The target is a SnoaL-like protein from Nocardia: MGQQHMSKTSEVDEIAAASMAVVDRHIAAMSTRDIDTIAADYSEDTVIITTLAPEPLIGKAAMKAFLATLMAAGAQELDTAAAPTFTRKEAVGEYVYLAFDLGNGRTATETYHIENDRVVFETATF

The starting antibody Fv, numbered sequentially along each chain: VH: QVQLVQSGAEVKKPGASVKVSCKASGYIFTDYGINWMRQAPGQGLEWMGWINSDSGKTTYADKFQGRVTFTLDTSISTAYMELSRLRSDDTAVYYCARNSIDFPGFPFYYWGQGTLVTVSS VL: DVVMTQSPLSLPVTLGQPASISCRSSQSLEIYNGASALHWYLQKPGQSPQLLIYLTFILKSGVPDRFSGSGSGTDFTLKISRVEAEDVGVYYCMQALSSPRTFGQGTKLEIK

Backbone model:
């Protein structure tokens, strides 16, 4: 009688679900504390802007070197022994937003841009 | 923008003390540490130690242990380095530089302009 | 203390030609495969040191891409593909893995 046509809203919801799945996988990868496992979620051309670094990190190699510095320093503020409780965890299309309390009244935020099952851009404020 | 502005040049006699200030702006002072280096005329750079701007904890290079004191005034975002019992070979430009408290293996991104201390009779 | 040894200590270079500076540490500076706590600074005449390259190979923002860093473990190299007049000064490597922080002796780059 006619072809079924997915609505624009339904396509955006599917993209958002796929984007969230990448970030869920990445959250799990973070708990392994294995640099190569964590980095596997990022594209080679990824760009990361974070308050933990003094300037943008450009490319997966720079991101891995930075993460190694965090792990070697024993960054106690970044101890991942317990997963954070998210106050917000939302996806819109290819973008995922996380927010969680650091305690002491401070809020951490992270925003991911996902393309082709990989993080191509991330911002994080701690 | 991050800035570290140091106090002006000093001329001291042997046996005196000198106190160099390093005023920070453009960031949250207690989120980072302050390192001190010196450079004698025509010579290389020498690390003297650092102070954690949050806790006030100090680390001194062995060569300066017992002669150098690092202090803070967090109300004006200022670090101080005091060197006592000065000798002529303490003549140098003294630098402050910021490091990350969380990542001590990181470089010194921001440096003060330097303070010349001349020790002569 | 970790001893940092630079070579050469004096490096005269013709404008537009490549330059290479070596830095060797008495202990491994490796944090992760391909990432070591080794940084490079340039001190131009009459100025404070300024960061050029950190964590072996990462260029500080605003540093021209004719600069590059490489190495691992105990042997590190800074390269300039084409030297320009503004590159004149003293280059220092620094290790930040261990306390005390230690610098190489410096390499004075000058135009011949």

All structures and outcomes here come from computed predictions rather than measurements.

## Trial 1: VH 100, VL 34 and VL 59

Which direction does predicted binding move with VH S100Y, VL G34V and VL L59R? Upward, and this variant becomes the reference, the design on which further mutations are made.

Neither VH S100 nor VL G34 has a steady contact with the target. Now VH Y100 lies against target L52, A53 and P54 and hydrogen-bonds to the A53 backbone, while VL V34 meets target K64. VL Y32 also gains target M71 and A72. VL R59, like the leucine before it, only grazes target E55. Filling unused space probably helps, but we cannot credit any one mutation.

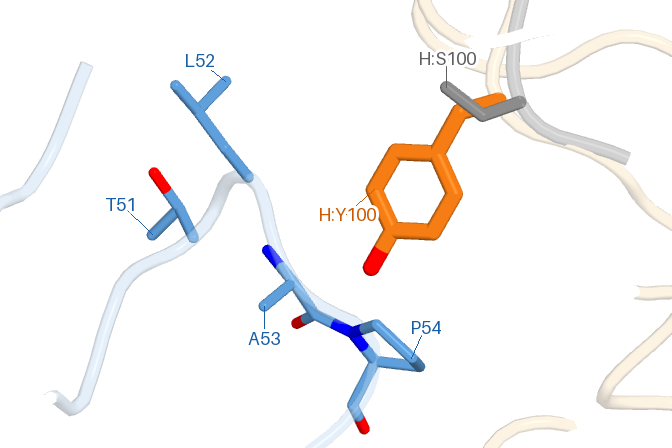
VH S100Y, with the old side chain in gray, the new one in orange and target T51, L52, A53 and P54 in blue. Throughout, dashed lines are the polar contacts of just the one model drawn; some don't hold up in repeat predictions, and the text doesn't count them.

## Trial 2: VL 57

Suppose we introduce VL F57A. What happens to binding? It is predicted to weaken sharply, so the reference stays.

The phenylalanine covers target A61, A62 and A65, and with alanine the complex cannot be modelled reliably. Those small helical residues offer a shallow, nonpolar surface that a ring can span and a methyl group probably cannot.

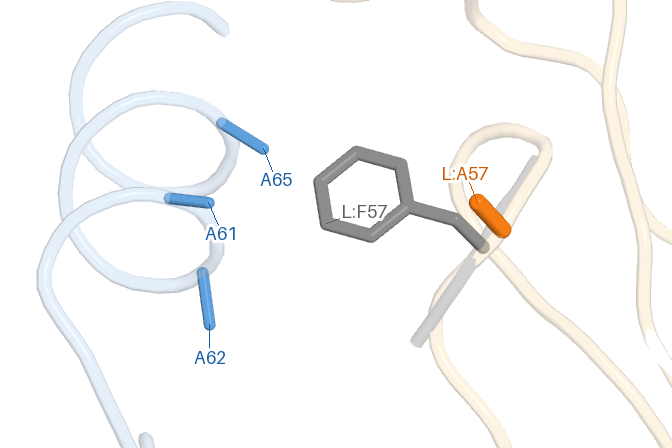
VL F57A beside target A61, A62 and A65.

## Trial 3: VH 100, VL 32 and VL 57

Are VH Y100Q, VL Y32R and VL F57A tolerated without loss of affinity? No, predicted affinity falls steeply, and none is kept.

In the reference, VH Y100 rests on the target's L52 to P54 loop, VL Y32 on target I35, A68, M71 and A72, and VL F57 on the alanine patch. Without these rings, no dependable binding arrangement emerges. Since VL F57A is very damaging alone, we cannot tell what the others cost.

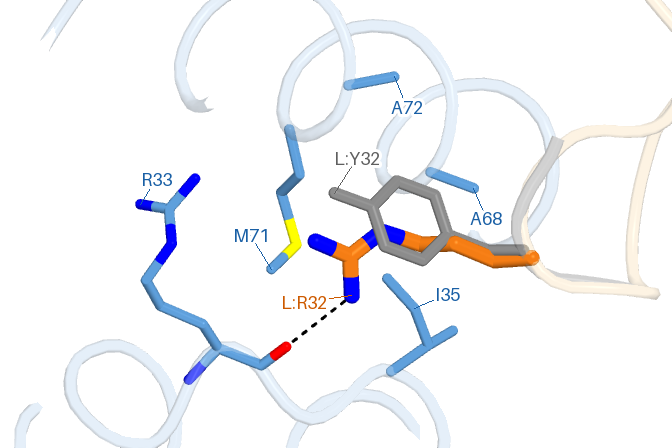
VL Y32R with target R33, I35, A68, M71 and A72.

## Trial 4: VH 103

After VH F103M, does binding go down? No, it is predicted to go up, and this variant becomes the reference.

Phenylalanine touches target L52, L70 and A73, whereas methionine touches target A73 and A75. Meanwhile VH I101 gains target F66 and L70, and VL L55 gains target F66. A flexible side chain that is still hydrophobic may let its neighbours settle against the helix.

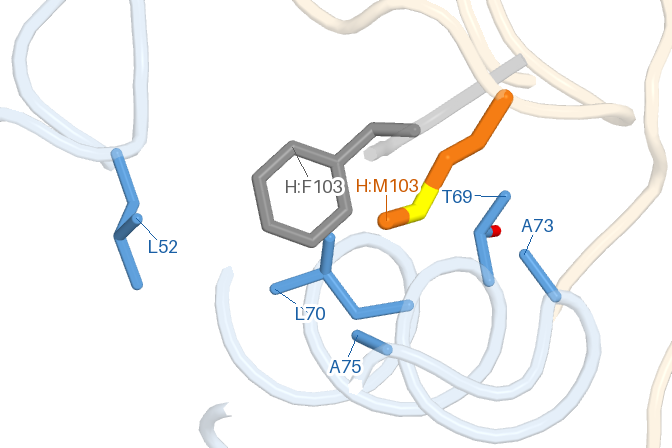
VH F103M among target L52, T69, L70, A73 and A75.

## Trial 5: VH 101, VH 106 and VL 57

Which way does predicted binding move with VH I101W, VH F106T and VL F57G? Far downward, and the reference stands.

Beforehand, VH I101 and F106 share target F66 and L70, with VH F106 also on target T69. Afterwards, the antibody's placement is uncertain. Tryptophan may crowd this patch, threonine may leave it underfilled, and glycine removes the ring over the target's alanines, but these effects cannot be separated.

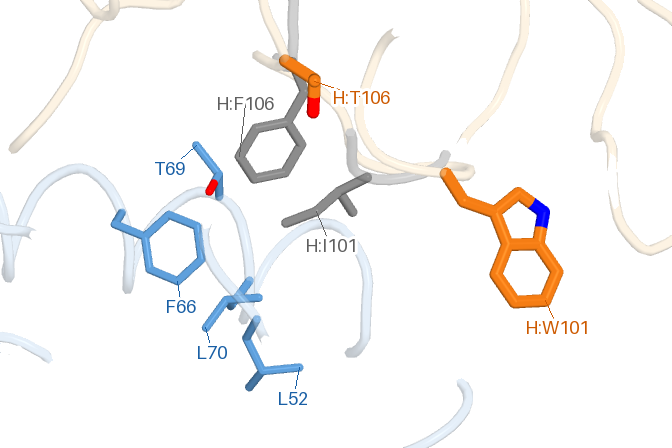
VH I101W and VH F106T with target L52, F66, T69 and L70.

## Trial 6: VL 58

Suppose the binder carries VL I58D. What becomes of its binding? It is expected to weaken greatly, and the mutation is dropped.

Isoleucine sits against target A62, while the aspartate variant gives no trustworthy complex. A plausible reason is that a carboxylate is costly to pull out of water, and an alanine methyl offers it nothing in return.

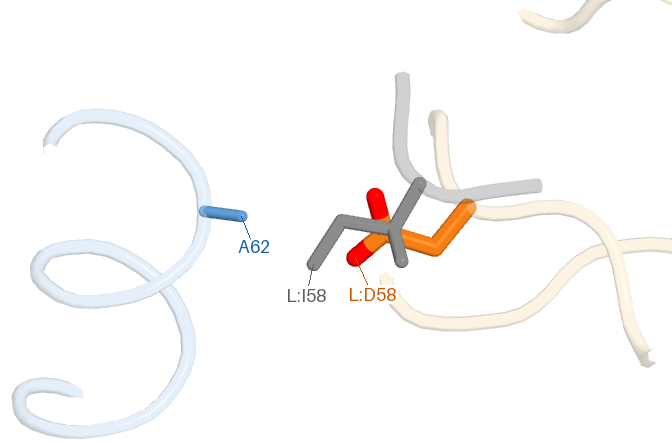
VL I58D next to target A62.

## Trial 7: VH 103, VL 34 and VL 57

Can the binder take VH M103L, VL V34I and VL F57L without losing affinity? Yes, predicted affinity is about unchanged, though the reference is not replaced.

VH L103 keeps target A73 but loses A75. VL I34 adds target A68 to valine's contacts with I35 and K64. VL L57 holds target A61 and A62 but gives up A65, and VL I58 picks up target F66. A level result could mean that each mutation is neutral, or that gains and losses cancel.

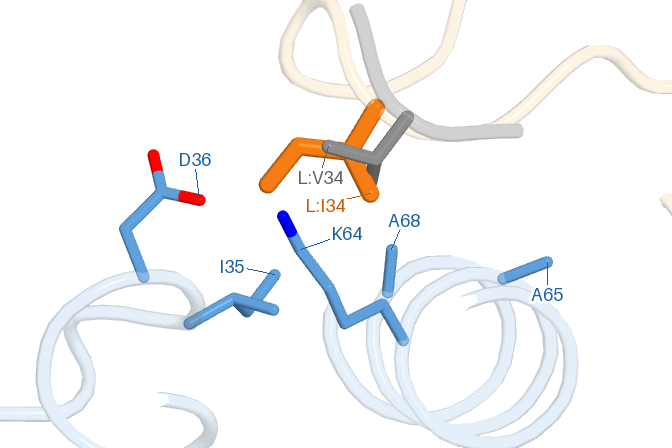
VL V34I with target I35, D36, K64, A65 and A68.

## Trial 8: VH 106

Does binding drop after VH F106L? Yes, the prediction goes down, so we keep the reference.

Leucine retains target F66 and T69 but misses L70, which phenylalanine reaches. VH I101 also loses target F66 and L70, and VH M103 takes them up while leaving target A75. The smaller side chain seems to rearrange the loop's packing without making up for the ring.

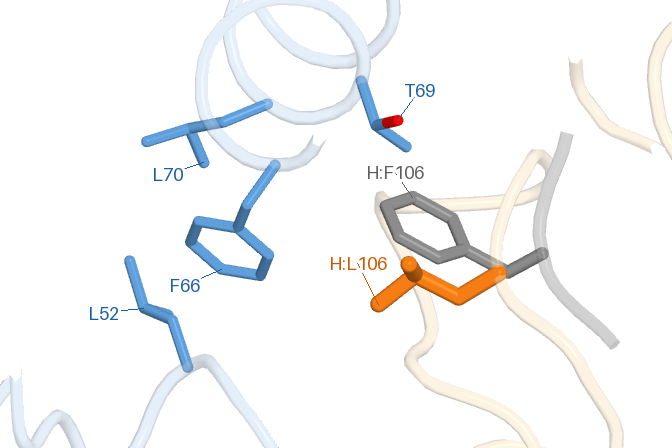
VH F106L facing target L52, F66, T69 and L70.

## Trial 9: VH 105

Where does predicted binding move with VH G105N? Nowhere much; it stays roughly flat, and the reference is unchanged.

Glycine only brushes target T69, whereas asparagine rests against it. VH M103 trades target A73 for F66, T69 and L70, but VH I101 loses target F66 and L70. Contact appears to be redistributed with no net benefit.

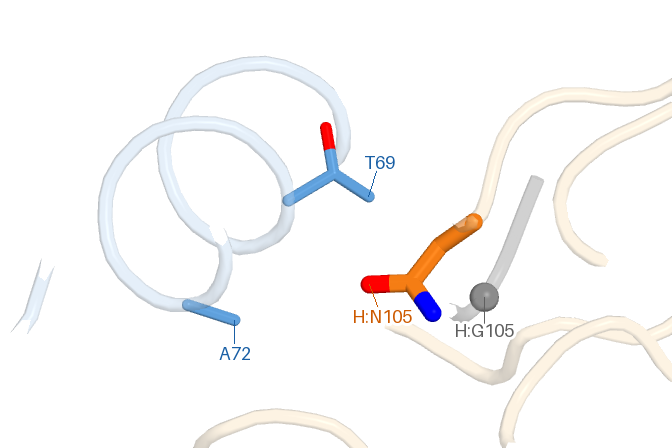
VH G105N near target T69 and A72.

## Trial 10: VH 106

Suppose we make VH F106Y. How does binding respond? It is predicted to weaken, and phenylalanine stays.

Of target F66, T69 and L70, tyrosine keeps only T69. VH I101 loses target F66 and L70, VH M103 exchanges target A75 for L70, and VH P104 gains target A73. The added hydroxyl is probably too polar, or takes too much room, for this hydrophobic patch.

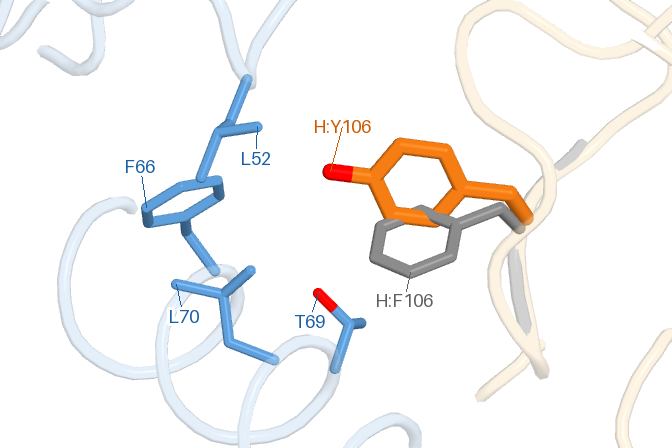
VH F106Y with target L52, F66, T69 and L70.

## Trial 11: VL 34

Is VL V34W tolerated with affinity intact? No, a large loss is predicted, and the reference holds.

Valine fits against target I35 and K64. With tryptophan there is no reliable bound structure to inspect, so we can only infer that the broad indole is too large for that space.

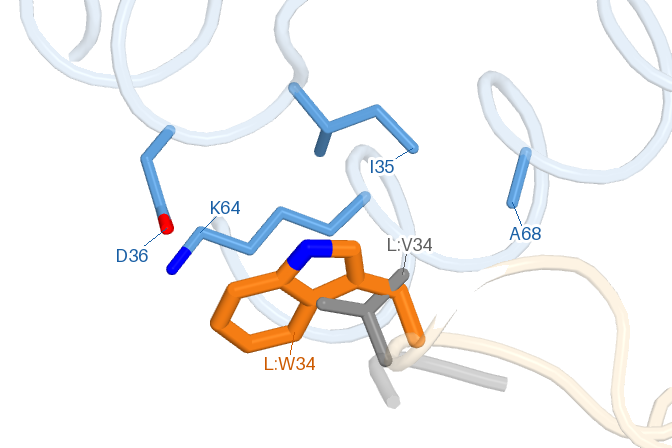
VL V34W beside target I35, D36, K64 and A68.

## Trial 12: VH 106, VH 109 and VL 55

Does binding go down after VH F106P, VH Y109R and VL L55K? Yes, the predicted fall is severe, and none carries forward.

In the reference, VH F106 covers target F66, T69 and L70. VH Y109 leans on target P54 and E55 and hydrogen-bonds to the latter, while VL L55 meets target A65, F66 and T69. The variant cannot be placed with confidence. Proline may distort the loop and lysine may bury a charge, but no single mutation can be blamed.

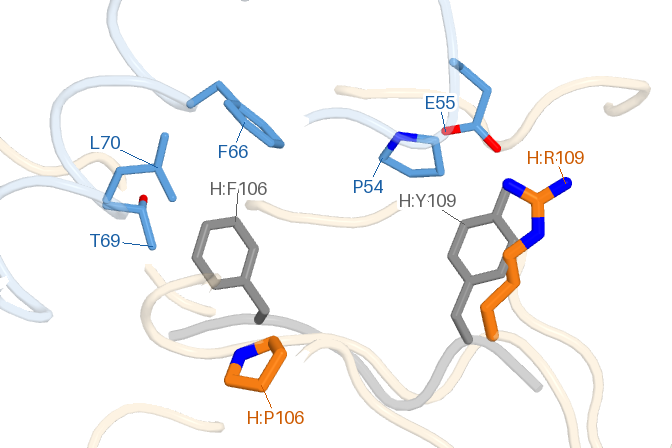
VH Y109R and VH F106P laid onto the earlier design's pose, with target P54, E55, F66, T69 and L70.

## Trial 13: VL 55

In which direction does VL L55N take predicted binding? Downward, so leucine remains.

Asparagine forms a hydrogen bond to target T69 but gives up leucine's packing against target A65, F66 and T69. VH I101 also loses target L70, and VL Y54 loses its hydrogen bond to target E55. The new polar contact apparently does not repay these losses.

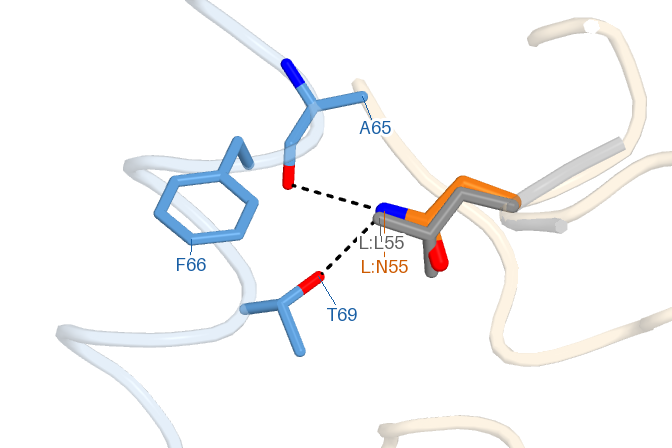
VL L55N alongside target A65, F66 and T69.

## Trial 14: VL 34

Suppose VL V34I is introduced alone. What happens to binding? It is predicted to improve greatly, and this variant becomes the reference.

Isoleucine keeps target I35 and K64 and extends to A68, although VH Y100, I101 and M103 lose packing against target A53, L70 and A75, respectively. One extra carbon seems to fill a space that tryptophan overfills. The same mutation is part of the level result in trial 7, which suggests that VH M103L, VL F57L or both offset its benefit there.

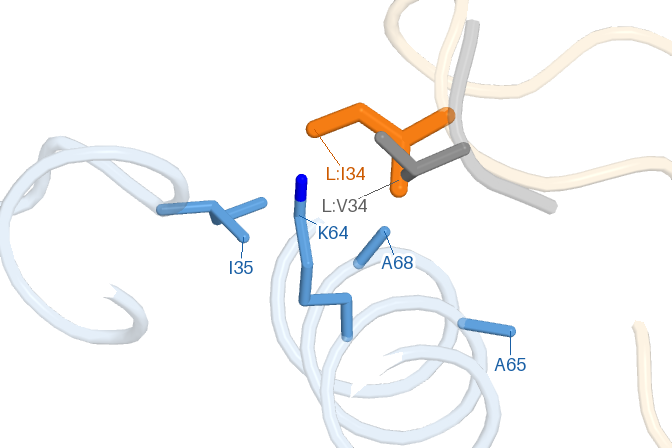
VL V34I among target I35, K64, A65 and A68.

## Trial 15: VL 35

After VL A35K, does binding fall? Yes, it is predicted to fall a long way, and the mutation is discarded.

The binder's alanine sits against target A65, and the lysine variant yields no convincing complex. So close to the helix, there is probably little room for a long, charged side chain.

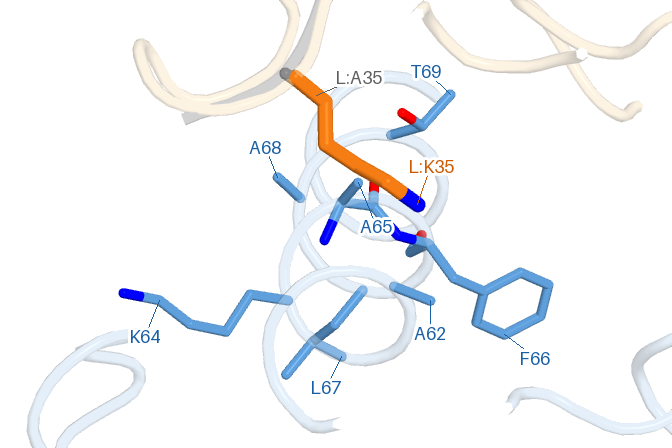
VL A35K laid onto the earlier design's pose, with target A62 and K64 through T69.

## The resulting design

The best design overall comes from trial 14. It differs from the start by VH S100Y, VH F103M, VL G34I and VL L59R, and is predicted to bind far better, with a confidently modelled interface.

Its sequence: VH: QVQLVQSGAEVKKPGASVKVSCKASGYIFTDYGINWMRQAPGQGLEWMGWINSDSGKTTYADKFQGRVTFTLDTSISTAYMELSRLRSDDTAVYYCARNYIDMPGFPFYYWGQGTLVTVSS VL: DVVMTQSPLSLPVTLGQPASISCRSSQSLEIYNIASALHWYLQKPGQSPQLLIYLTFIRKSGVPDRFSGSGSGTDFTLKISRVEAEDVGVYYCMQALSSPRTFGQGTKLEIK

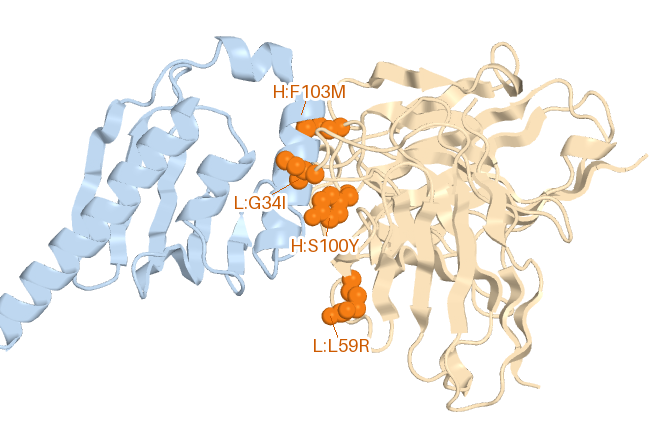
The whole final complex, with the target in pale blue, the binder in pale orange and side chains that differ from the start as orange spheres.

## What does this target want from a binder?

The predictions favor closely fitted hydrophobic side chains along the target's helical stretch from A61 to A75. VL F57 and I58 cover its alanine-rich beginning, with the small VL A35 and the nonpolar VL L55 at target A65. Over target F66, T69 and L70, VH 106 does better as phenylalanine than as leucine or tyrosine. Nearby, VH I101 meets target F66, and flexible methionine is preferred to phenylalanine at VH 103. Beside target I35 and A68, which VL Y32 also touches, VL 34 does best as isoleucine.

The modelled hydrogen bonds gather at target E55, from VH Y109, VL Y54 and the VL S61 backbone, while VH Y100 rests on target P54 and F66. None of these binder positions is tested alone, so their individual worth is less certain.

The predictions argue against stripping the side chain from VL 57, placing charge at VL 35 or VL 58, adding polarity at VL 55 or VH 106, and putting a residue as bulky as tryptophan at VL 34.